# Reading the interface between a minibinder and a SpoIIAA-like protein

Our target is a SpoIIAA-like protein from Thalassobaculum, with this sequence: MSPEGTAHPASVATGEVPGGRISWEVDYRRLVLIIRLCGGVTDDDLSNGVPEIWHRHPEVLDCATLVDARELTGEGKYGWRGLRDVSSAWKRFAMGRDAGTRVAIVLRDTLLTKLARAVSFDYPGSVFRIFFSVEDAEDWLGMR

We start from a 68-residue minibinder: MRFMEMVEAYFEMAGKPREEAKEYLRQKGFSEREVKILDEILDALEATPDEASDEEYGEVVRRVLEAN

Backbone model:
Amino acid sequence: MSPEGTAHPASVATGEVPGGRISWEVDYRRLVLIIRLCGGVTDDDLSNGVPEIWHRHPEVLDCATLVDARELTGEGKYGWRGLRDVSSAWKRFAMGRDAGTRVAIVLRDTLLTKLARAVSFDYPGSVFRIFFSVEDAEDWLGMR
Amino acid sequence: MRFMEMVEAYFEMAGKPREEAKEYLRQKGFSEREVKILDEILDALEATPDEASDEEYGEVVRRVLEAN
């Protein structure tokens, strides 16, 4: 990988978590991991699938994360187990090396978003924010 | 009160009609009073502008909880 900031052709890595409900993209020019949650995402998709992205692409420690959850339907009935497992897995993976790293989450449902923002919490070593739009999330992440 | 447990259960019903989500909470054992409090919070948040800050949304929630 060429040093960041050097002019060269854009480079992106992409993939899917098994089951096809979670896709991901690492954009090396912008230093962002984009995770797209689609349809009936489950606790297992989150707890088993998302950390595998980090282990395969440890350079994400240098990246902000954009979670695009606008197509999430709730049919998979994910709950706190999956969210807690992902948070714990990140803490173990990062080992404090993620100071100042930002995670933006975009939801479609405005009322659910307001409730989530009202009760939101900080992860150790990361700052989470929940947004109504991808544009606002990208601005907060510094992607433009 | 088990407010955060109720919020977590409510999120399990994301994408479903609000009245179905409230009935789900009753089936999980949340009292009518608890569900009514969440319903008041949701009404207050709906009335709060989309441009409001997280602190303002949090204050809306806190105010309803303190009133009950």

The site centers on a target helix running from Leu111 to Phe121, together with nearby Trp80. From the binder's first helix, Met4, Val7, Tyr10 and Phe11 cover a greasy patch made of the target's Leu112, Leu115, Ala116 and Val119, while Glu8 lies against Trp80. From its third helix, Leu42 and Leu45 meet Leu111, Lys114 and Leu115. Further along, the binder's Asp50 and Asp54 form salt bridges with Lys114 and Arg117, and its Tyr57 rests on those two residues and Ala118.

All structures and binding effects here are model predictions, and experiments might show something different. Each mutant is compared with the working design, meaning the best so far. As we go, any residue numbered above 68 belongs to the target, and the rest are the binder's.

## 1. Ile41 to Lys and Ala52 to Ser

The calculation strongly disfavors this mutant and finds no reliable way to dock it. Ile41 only grazes the target's Leu115, and Ala52 only grazes Arg117. A charge near that leucine may be costly, or the binder's fold may suffer, but such faint contacts explain little. We keep the starting design.

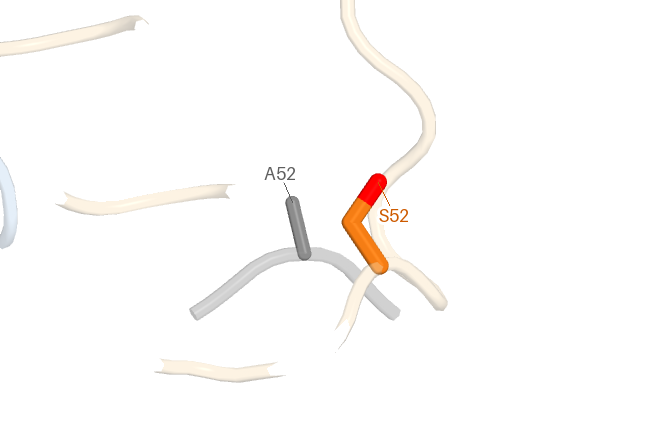
Ala52 to Ser, overlaid on the earlier pose with no target residue near enough to draw; in close-ups, old side chains are gray, new ones orange and target residues blue. Dashes in these pictures mark polar contacts in a single prediction; only those that persist from model to model count as bonds in the text.

## 2. Tyr57 to Leu and Gly58 to Arg

This pair is disfavored. Leu57 touches the same target residues as the tyrosine, Lys114, Arg117 and Ala118, while Arg58 packs against Ala118 and Phe121 where glycine hardly reached. Elsewhere, Ala14 picks up Tyr78 and Ala52 gains a backbone hydrogen bond to Arg117. So added contacts need not improve a design. Perhaps leucine covers the long lysine and arginine side chains less well than a flat ring.

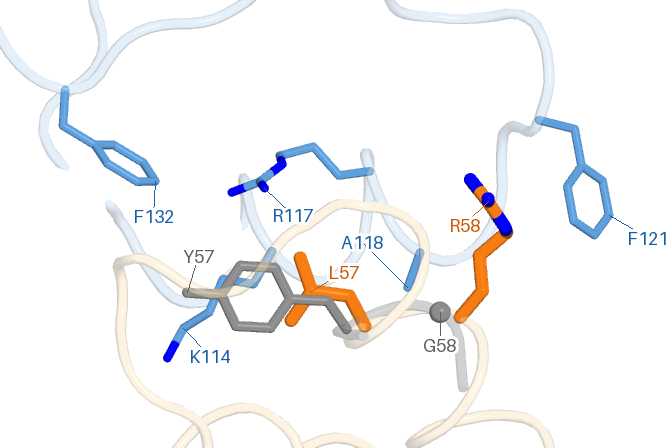
Tyr57 to Leu and Gly58 to Arg, with the target's Lys114, Arg117, Ala118, Phe121 and Phe132.

## 3. Asp50 to Asn and Tyr57 to Leu

Here the calculation prefers the working design. Asn50 trades the salt bridge to the target's Lys114 for a neutral hydrogen bond, and adds a backbone hydrogen bond to Arg117 and packing on Phe132. Leu57 again keeps the tyrosine's partners. It is common to this setback and the previous one, which makes it a suspect, though we never see it alone.

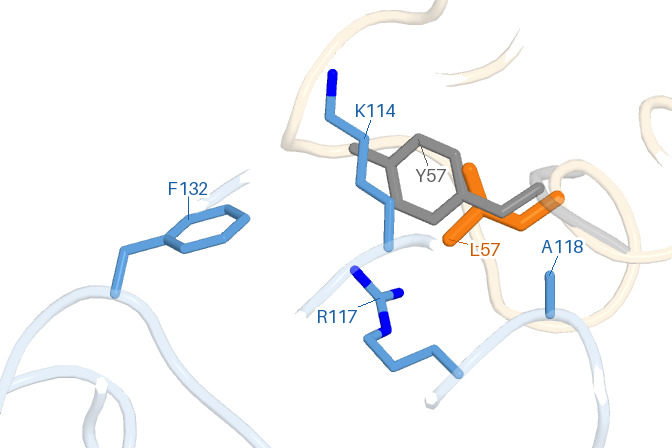
Tyr57 to Leu, beside the target's Lys114, Arg117, Ala118 and Phe132.

## 4. Ala52 to Ser and Asp54 to Trp

These substitutions are heavily disfavored, and the binder's placement becomes uncertain. Asp54 pairs with the target's Arg117, and tryptophan replaces that small, charged partner with a bulky ring. That could account for the result, but Ser52 also appears in the first mutant, which likewise loses its pose.

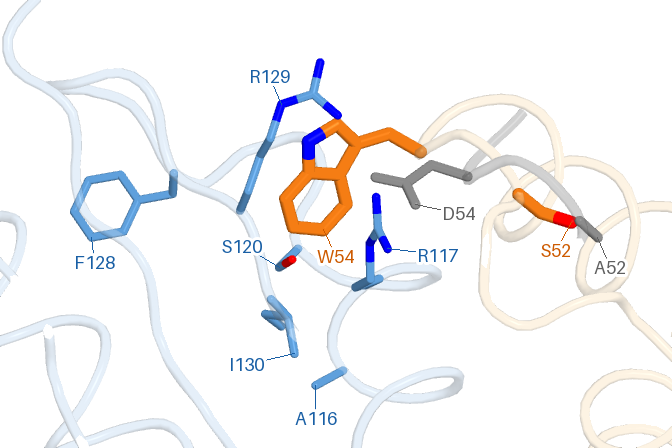
Asp54 to Trp and Ala52 to Ser, with target residues including Ala116, Arg117, Ser120 and Arg129.

## 5. Glu12 to Tyr and Tyr57 to Phe

By the calculation, this mutant falls far behind, with no trustworthy complex to inspect. Glu12 just brushes the target's Gly74, Tyr78 and Gly79, where a large ring may not fit. Phe57 keeps the ring that lies over Lys114 and Arg117 but gives up its hydroxyl. Either change could be responsible.

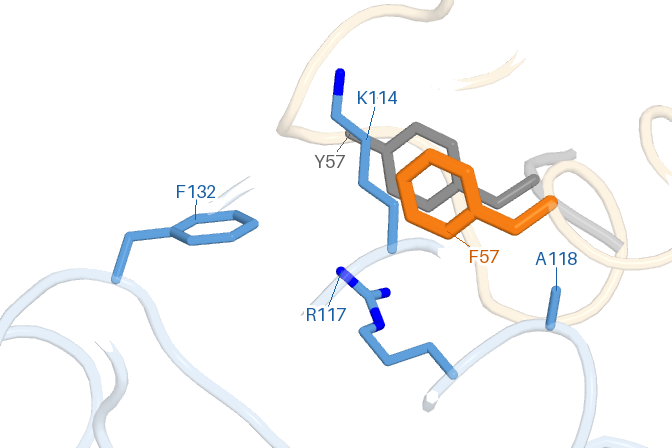
Tyr57 to Phe, near the target's Lys114, Arg117, Ala118 and Phe132.

## 6. Glu8 to Pro and Thr48 to Asp

The combination is strongly disfavored and yields no convincing pose. Glu8 packs on the target's Trp80 from within the first helix, which proline would probably distort because it lacks a backbone NH. Thr48 makes a backbone hydrogen bond to Lys114, and aspartate might reshape the loop that presents it.

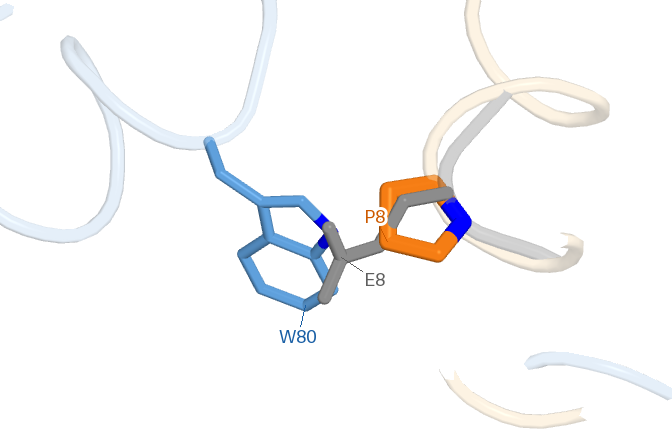
Glu8 to Pro, superimposed on the earlier pose, with the target's Trp80.

## 7. Tyr10 to Arg and Leu45 to Val

The calculation disfavors this mutant by a wide margin. Both original residues pack on the target's Leu115, and neither replacement does. Arg10 moves to Leu112, while the shorter Val45 keeps its packing on Lys114 but loses the backbone hydrogen bond. Glu46 gains contacts with Leu111 and Lys114, apparently too little to make up for uncovering Leu115.

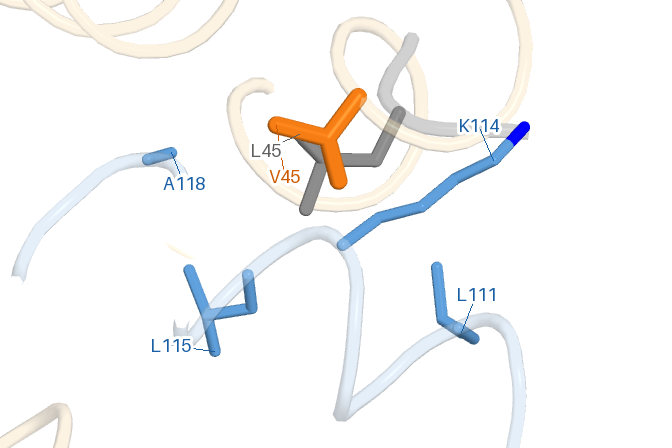
Leu45 to Val, among the target's Leu111, Lys114, Leu115 and Ala118.

## 8. Ala14 to Pro and Glu23 to Asp

This mutant is disfavored. Ala14 sits in a loop, skimming the target's Thr73, Gly74 and Leu112, and with proline there we see a backbone hydrogen bond to Tyr78. Position 23 has no lasting target contact either way. Val7 and Glu55 even gain packing, so the contacts don't explain the decline. The working design is still the one we began with.

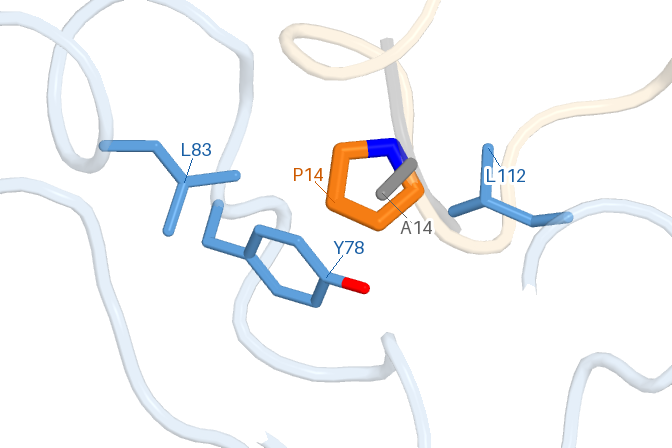
Ala14 to Pro, with the old binder laid onto the new pose, beside the target's Tyr78, Leu83 and Leu112.

## 9. Phe3 to Met and Asp50 to Ser

The calculation favors this mutant, and it becomes the working design. Phe3 only brushes the target's Val119, and Met3 makes no steady contact. Ser50 gives up the Lys114 salt bridge, packs against Asp109 and makes a backbone hydrogen bond to Arg117. A small neutral residue may sit more comfortably than aspartate beside the acidic Asp109.

Now look further away. Asp54 loses its packing on Arg117, but Met4 gains Trp80, Val7 gains Val119 and Leu38 gains Leu115. The binder seems to settle more fully onto the hydrophobic patch, though we can't divide the credit between the substitutions.

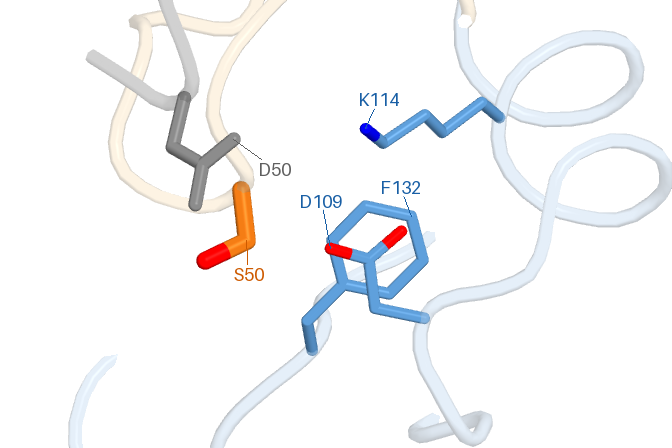
Asp50 to Ser, with the target's Asp109, Lys114 and Phe132.

## 10. Ser50 to Ile and Glu55 to Leu

Against the new working design, this pair is disfavored. Ile50 packs on the target's Phe132 but loses serine's contacts with Asp109 and Arg117. Leu55, like the glutamate, scarcely reaches Phe121. Meanwhile Val7 lets go of Val119, and Leu38 and Leu42 let go of Leu115. A bulkier loop residue may be shifting the binder off that patch.

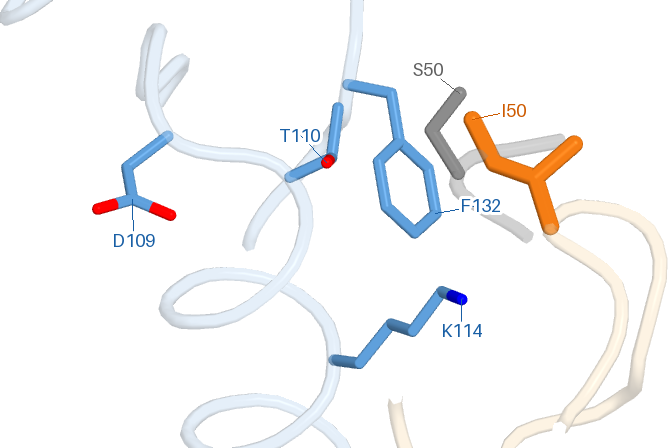
Ser50 to Ile, next to the target's Asp109, Thr110, Lys114 and Phe132.

## 11. Glu8 to Gln and Arg62 to Glu

The result is strongly unfavorable in the calculation, and no dependable pose emerges. In the working design, Glu8 packs on the target's Trp80 and pairs with Arg84, while Arg62 pairs with Asp122. Glutamine neutralizes one salt bridge, and glutamate turns the other into a likely repulsion. We can't say which matters more.

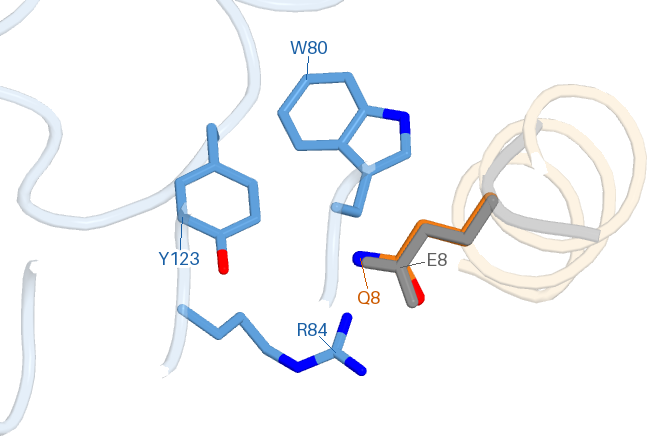
Glu8 to Gln, placed on the earlier pose, with the target's Trp80, Arg84 and Tyr123.

## 12. Glu46 to Trp and Gly58 to Phe

This mutant is sharply disfavored. Both positions start with only glancing contacts, and both rings find partners, Trp46 on the target's Leu111 and Phe58 on Phe121. But Leu38 loses Leu115, Tyr57 loses Phe132 and Val61 loses Ala118. Bulk at the rim may be propping the surfaces apart.

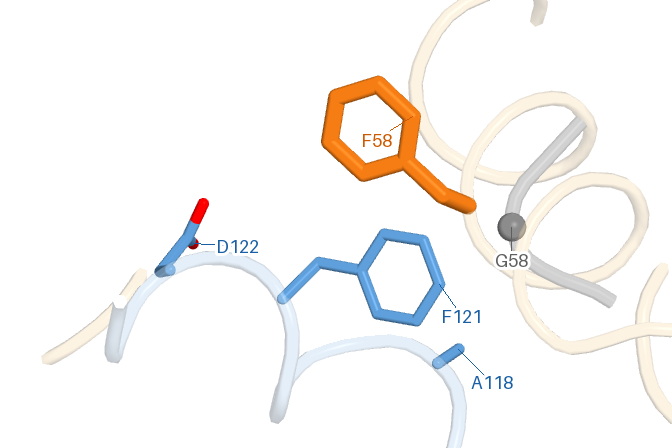
Gly58 to Phe, facing the target's Ala118, Phe121 and Asp122.

## 13. Met4 to His and Glu8 to Ile

The calculation puts this mutant well below the working design. Met4 nestles among the target's Trp80, Val119 and Tyr123, whereas the more polar, less flexible histidine holds none of them. Ile8 still packs on Trp80 but cannot pair with Arg84. Losing both hydrophobic packing and a salt bridge plausibly explains the size of the drop.

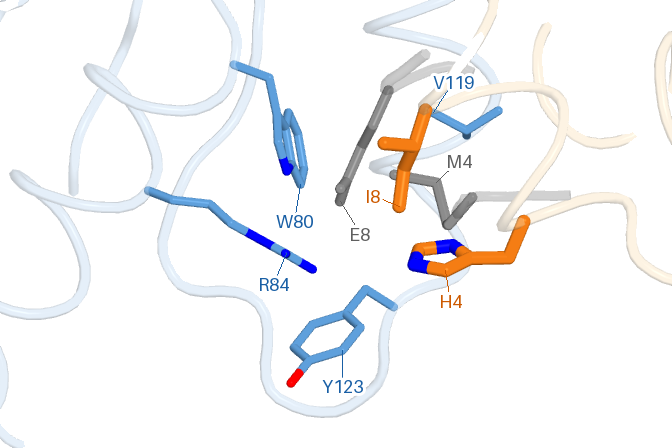
Glu8 to Ile and Met4 to His, with the target's Trp80, Arg84, Val119 and Tyr123.

## 14. Met3 to Tyr and Ser50 to Asp

These changes are disfavored. Tyr3 makes only light contact with the target's Leu115 and Val119. Asp50 restores the Lys114 salt bridge, yet the packing that Met4, Val7 and Leu38 gained in mutant 9 disappears. With a ring at 3 and aspartate at 50, we are nearly back at the start, and the salt bridge seems a poor trade for that packing.

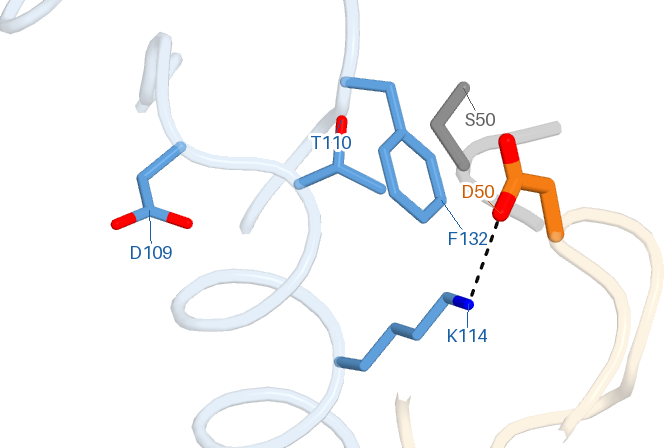
Ser50 to Asp, alongside the target's Asp109, Thr110, Lys114 and Phe132.

## 15. Phe11 to Val and Leu45 to Thr

The calculation comes out strongly against this pair. Phe11 spans the target's Tyr78, Trp80, Leu112 and Ala116, and valine reaches only Leu112. Thr45 keeps Lys114 and Leu115 and adds Leu111, but loses Ala118. Leu38 also slips off Leu115, and the bridge from Arg62 to Asp122 breaks. Smaller side chains probably leave the center of the interface underfilled.

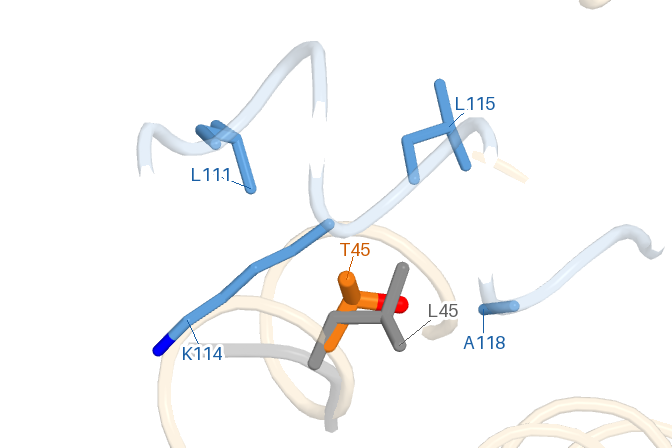
Leu45 to Thr, with the target's Leu111, Lys114, Leu115 and Ala118.

## 16. Val7 to Pro and Glu55 to Ile

This mutant is heavily disfavored, with no pose we can rely on. Val7 packs on the target's Leu115 and Val119, while Glu55 is barely in reach of Phe121. Proline within the first helix is the likelier culprit, although that is an inference from chemistry.

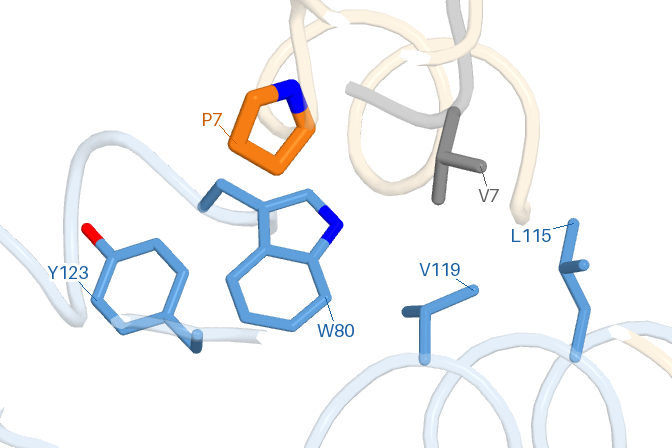
Val7 to Pro, overlaid on the earlier pose, with the target's Trp80, Leu115, Val119 and Tyr123.

## 17. Phe11 to Tyr and Asp54 to Thr

This pair is favored by the calculation and joins Met3 and Ser50 in the working design. Tyr11 gives up the target's Tyr78 and Ala116, but stays on Trp80 and Leu112 and adds a hydrogen bond to the Leu112 backbone. Thr54 replaces the Arg117 salt bridge with a hydrogen bond, keeps Phe121 and also packs on Arg129.

Elsewhere, Val7 reaches Trp80 and Glu55 pairs with Arg129, while Arg62 loses Asp122. Each new side chain combines packing with a hydrogen bond, which may suit this mixed surface, and either or both could supply the gain.

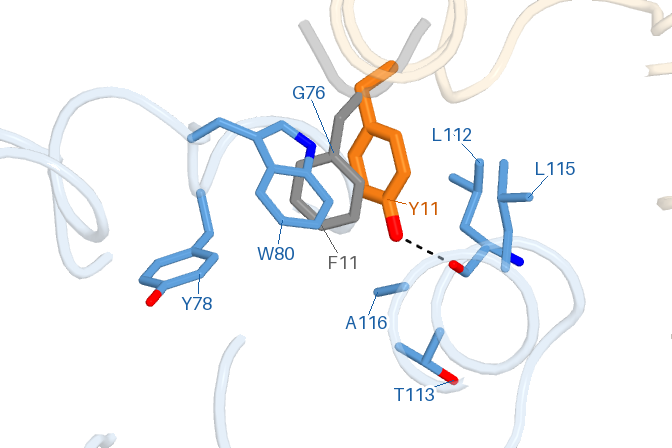
Phe11 to Tyr, among target residues including Tyr78, Trp80, Leu112 and Ala116.

## 18. Leu42 to His and Leu45 to Phe

The calculation strongly disfavors this mutant and cannot place it with confidence. Leu42 covers the target's Leu111 and Leu115. Leu45 packs on Lys114, Leu115 and Ala118 and makes a backbone hydrogen bond to Lys114. Histidine brings polarity to a greasy spot, and phenylalanine may overfill its space. Neither is carried forward.

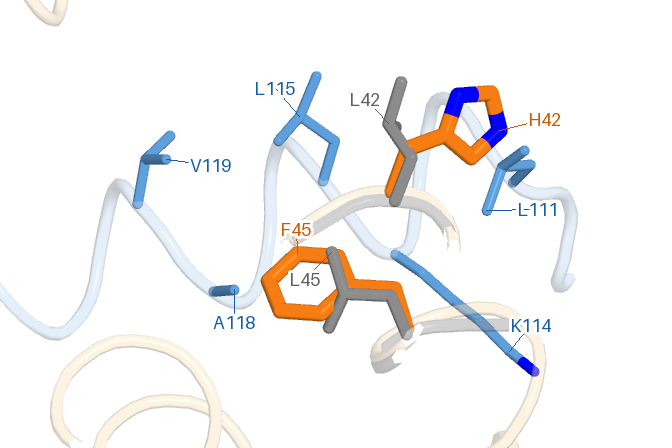
Leu45 to Phe and Leu42 to His, set on the earlier pose, with the target's Leu111, Lys114, Leu115, Ala118 and Val119.

## What this target wants from a binder

The best design is mutant 17, carrying Phe3 to Met, Phe11 to Tyr, Asp50 to Ser and Asp54 to Thr. The calculation strongly favors it over the start and models its interface with confidence.

Here is its sequence: MRMMEMVEAYYEMAGKPREEAKEYLRQKGFSEREVKILDEILDALEATPSEASTEEYGEVVRRVLEAN

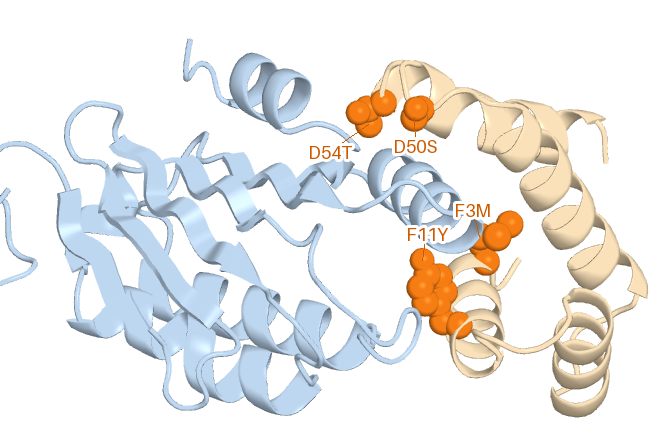
The whole final complex, with the target pale blue, the binder pale orange and the side chains that differ from the start as orange spheres.

Because the substitutions come in pairs, our lessons about single positions are inferences. The predictions favor a well-fitted hydrophobic cover over the target's Trp80, Leu111, Leu112, Leu115 and Val119. The binder supplies it with Met4, Val7, aromatic rings at 10 and 11, and leucines at 38, 42 and 45. Position 45 fares best as leucine, since mutants with smaller or larger residues there all fall far behind.

Around that core, the predictions favor glutamate at 8 for the target's Arg84, and tyrosine at 57 across Lys114, Arg117 and Ala118. Small, neutral, polar residues suit 50 and 54, next to backbone hydrogen bonds with Lys114 and Arg117 and a salt bridge from Glu55 to Arg129.

They argue against proline in the first helix, polar or undersized residues in the core, and bulk at rim positions such as 46 and 58. On this target, the predictions favor keeping the hydrophobic patch covered over adding a contact at its edge.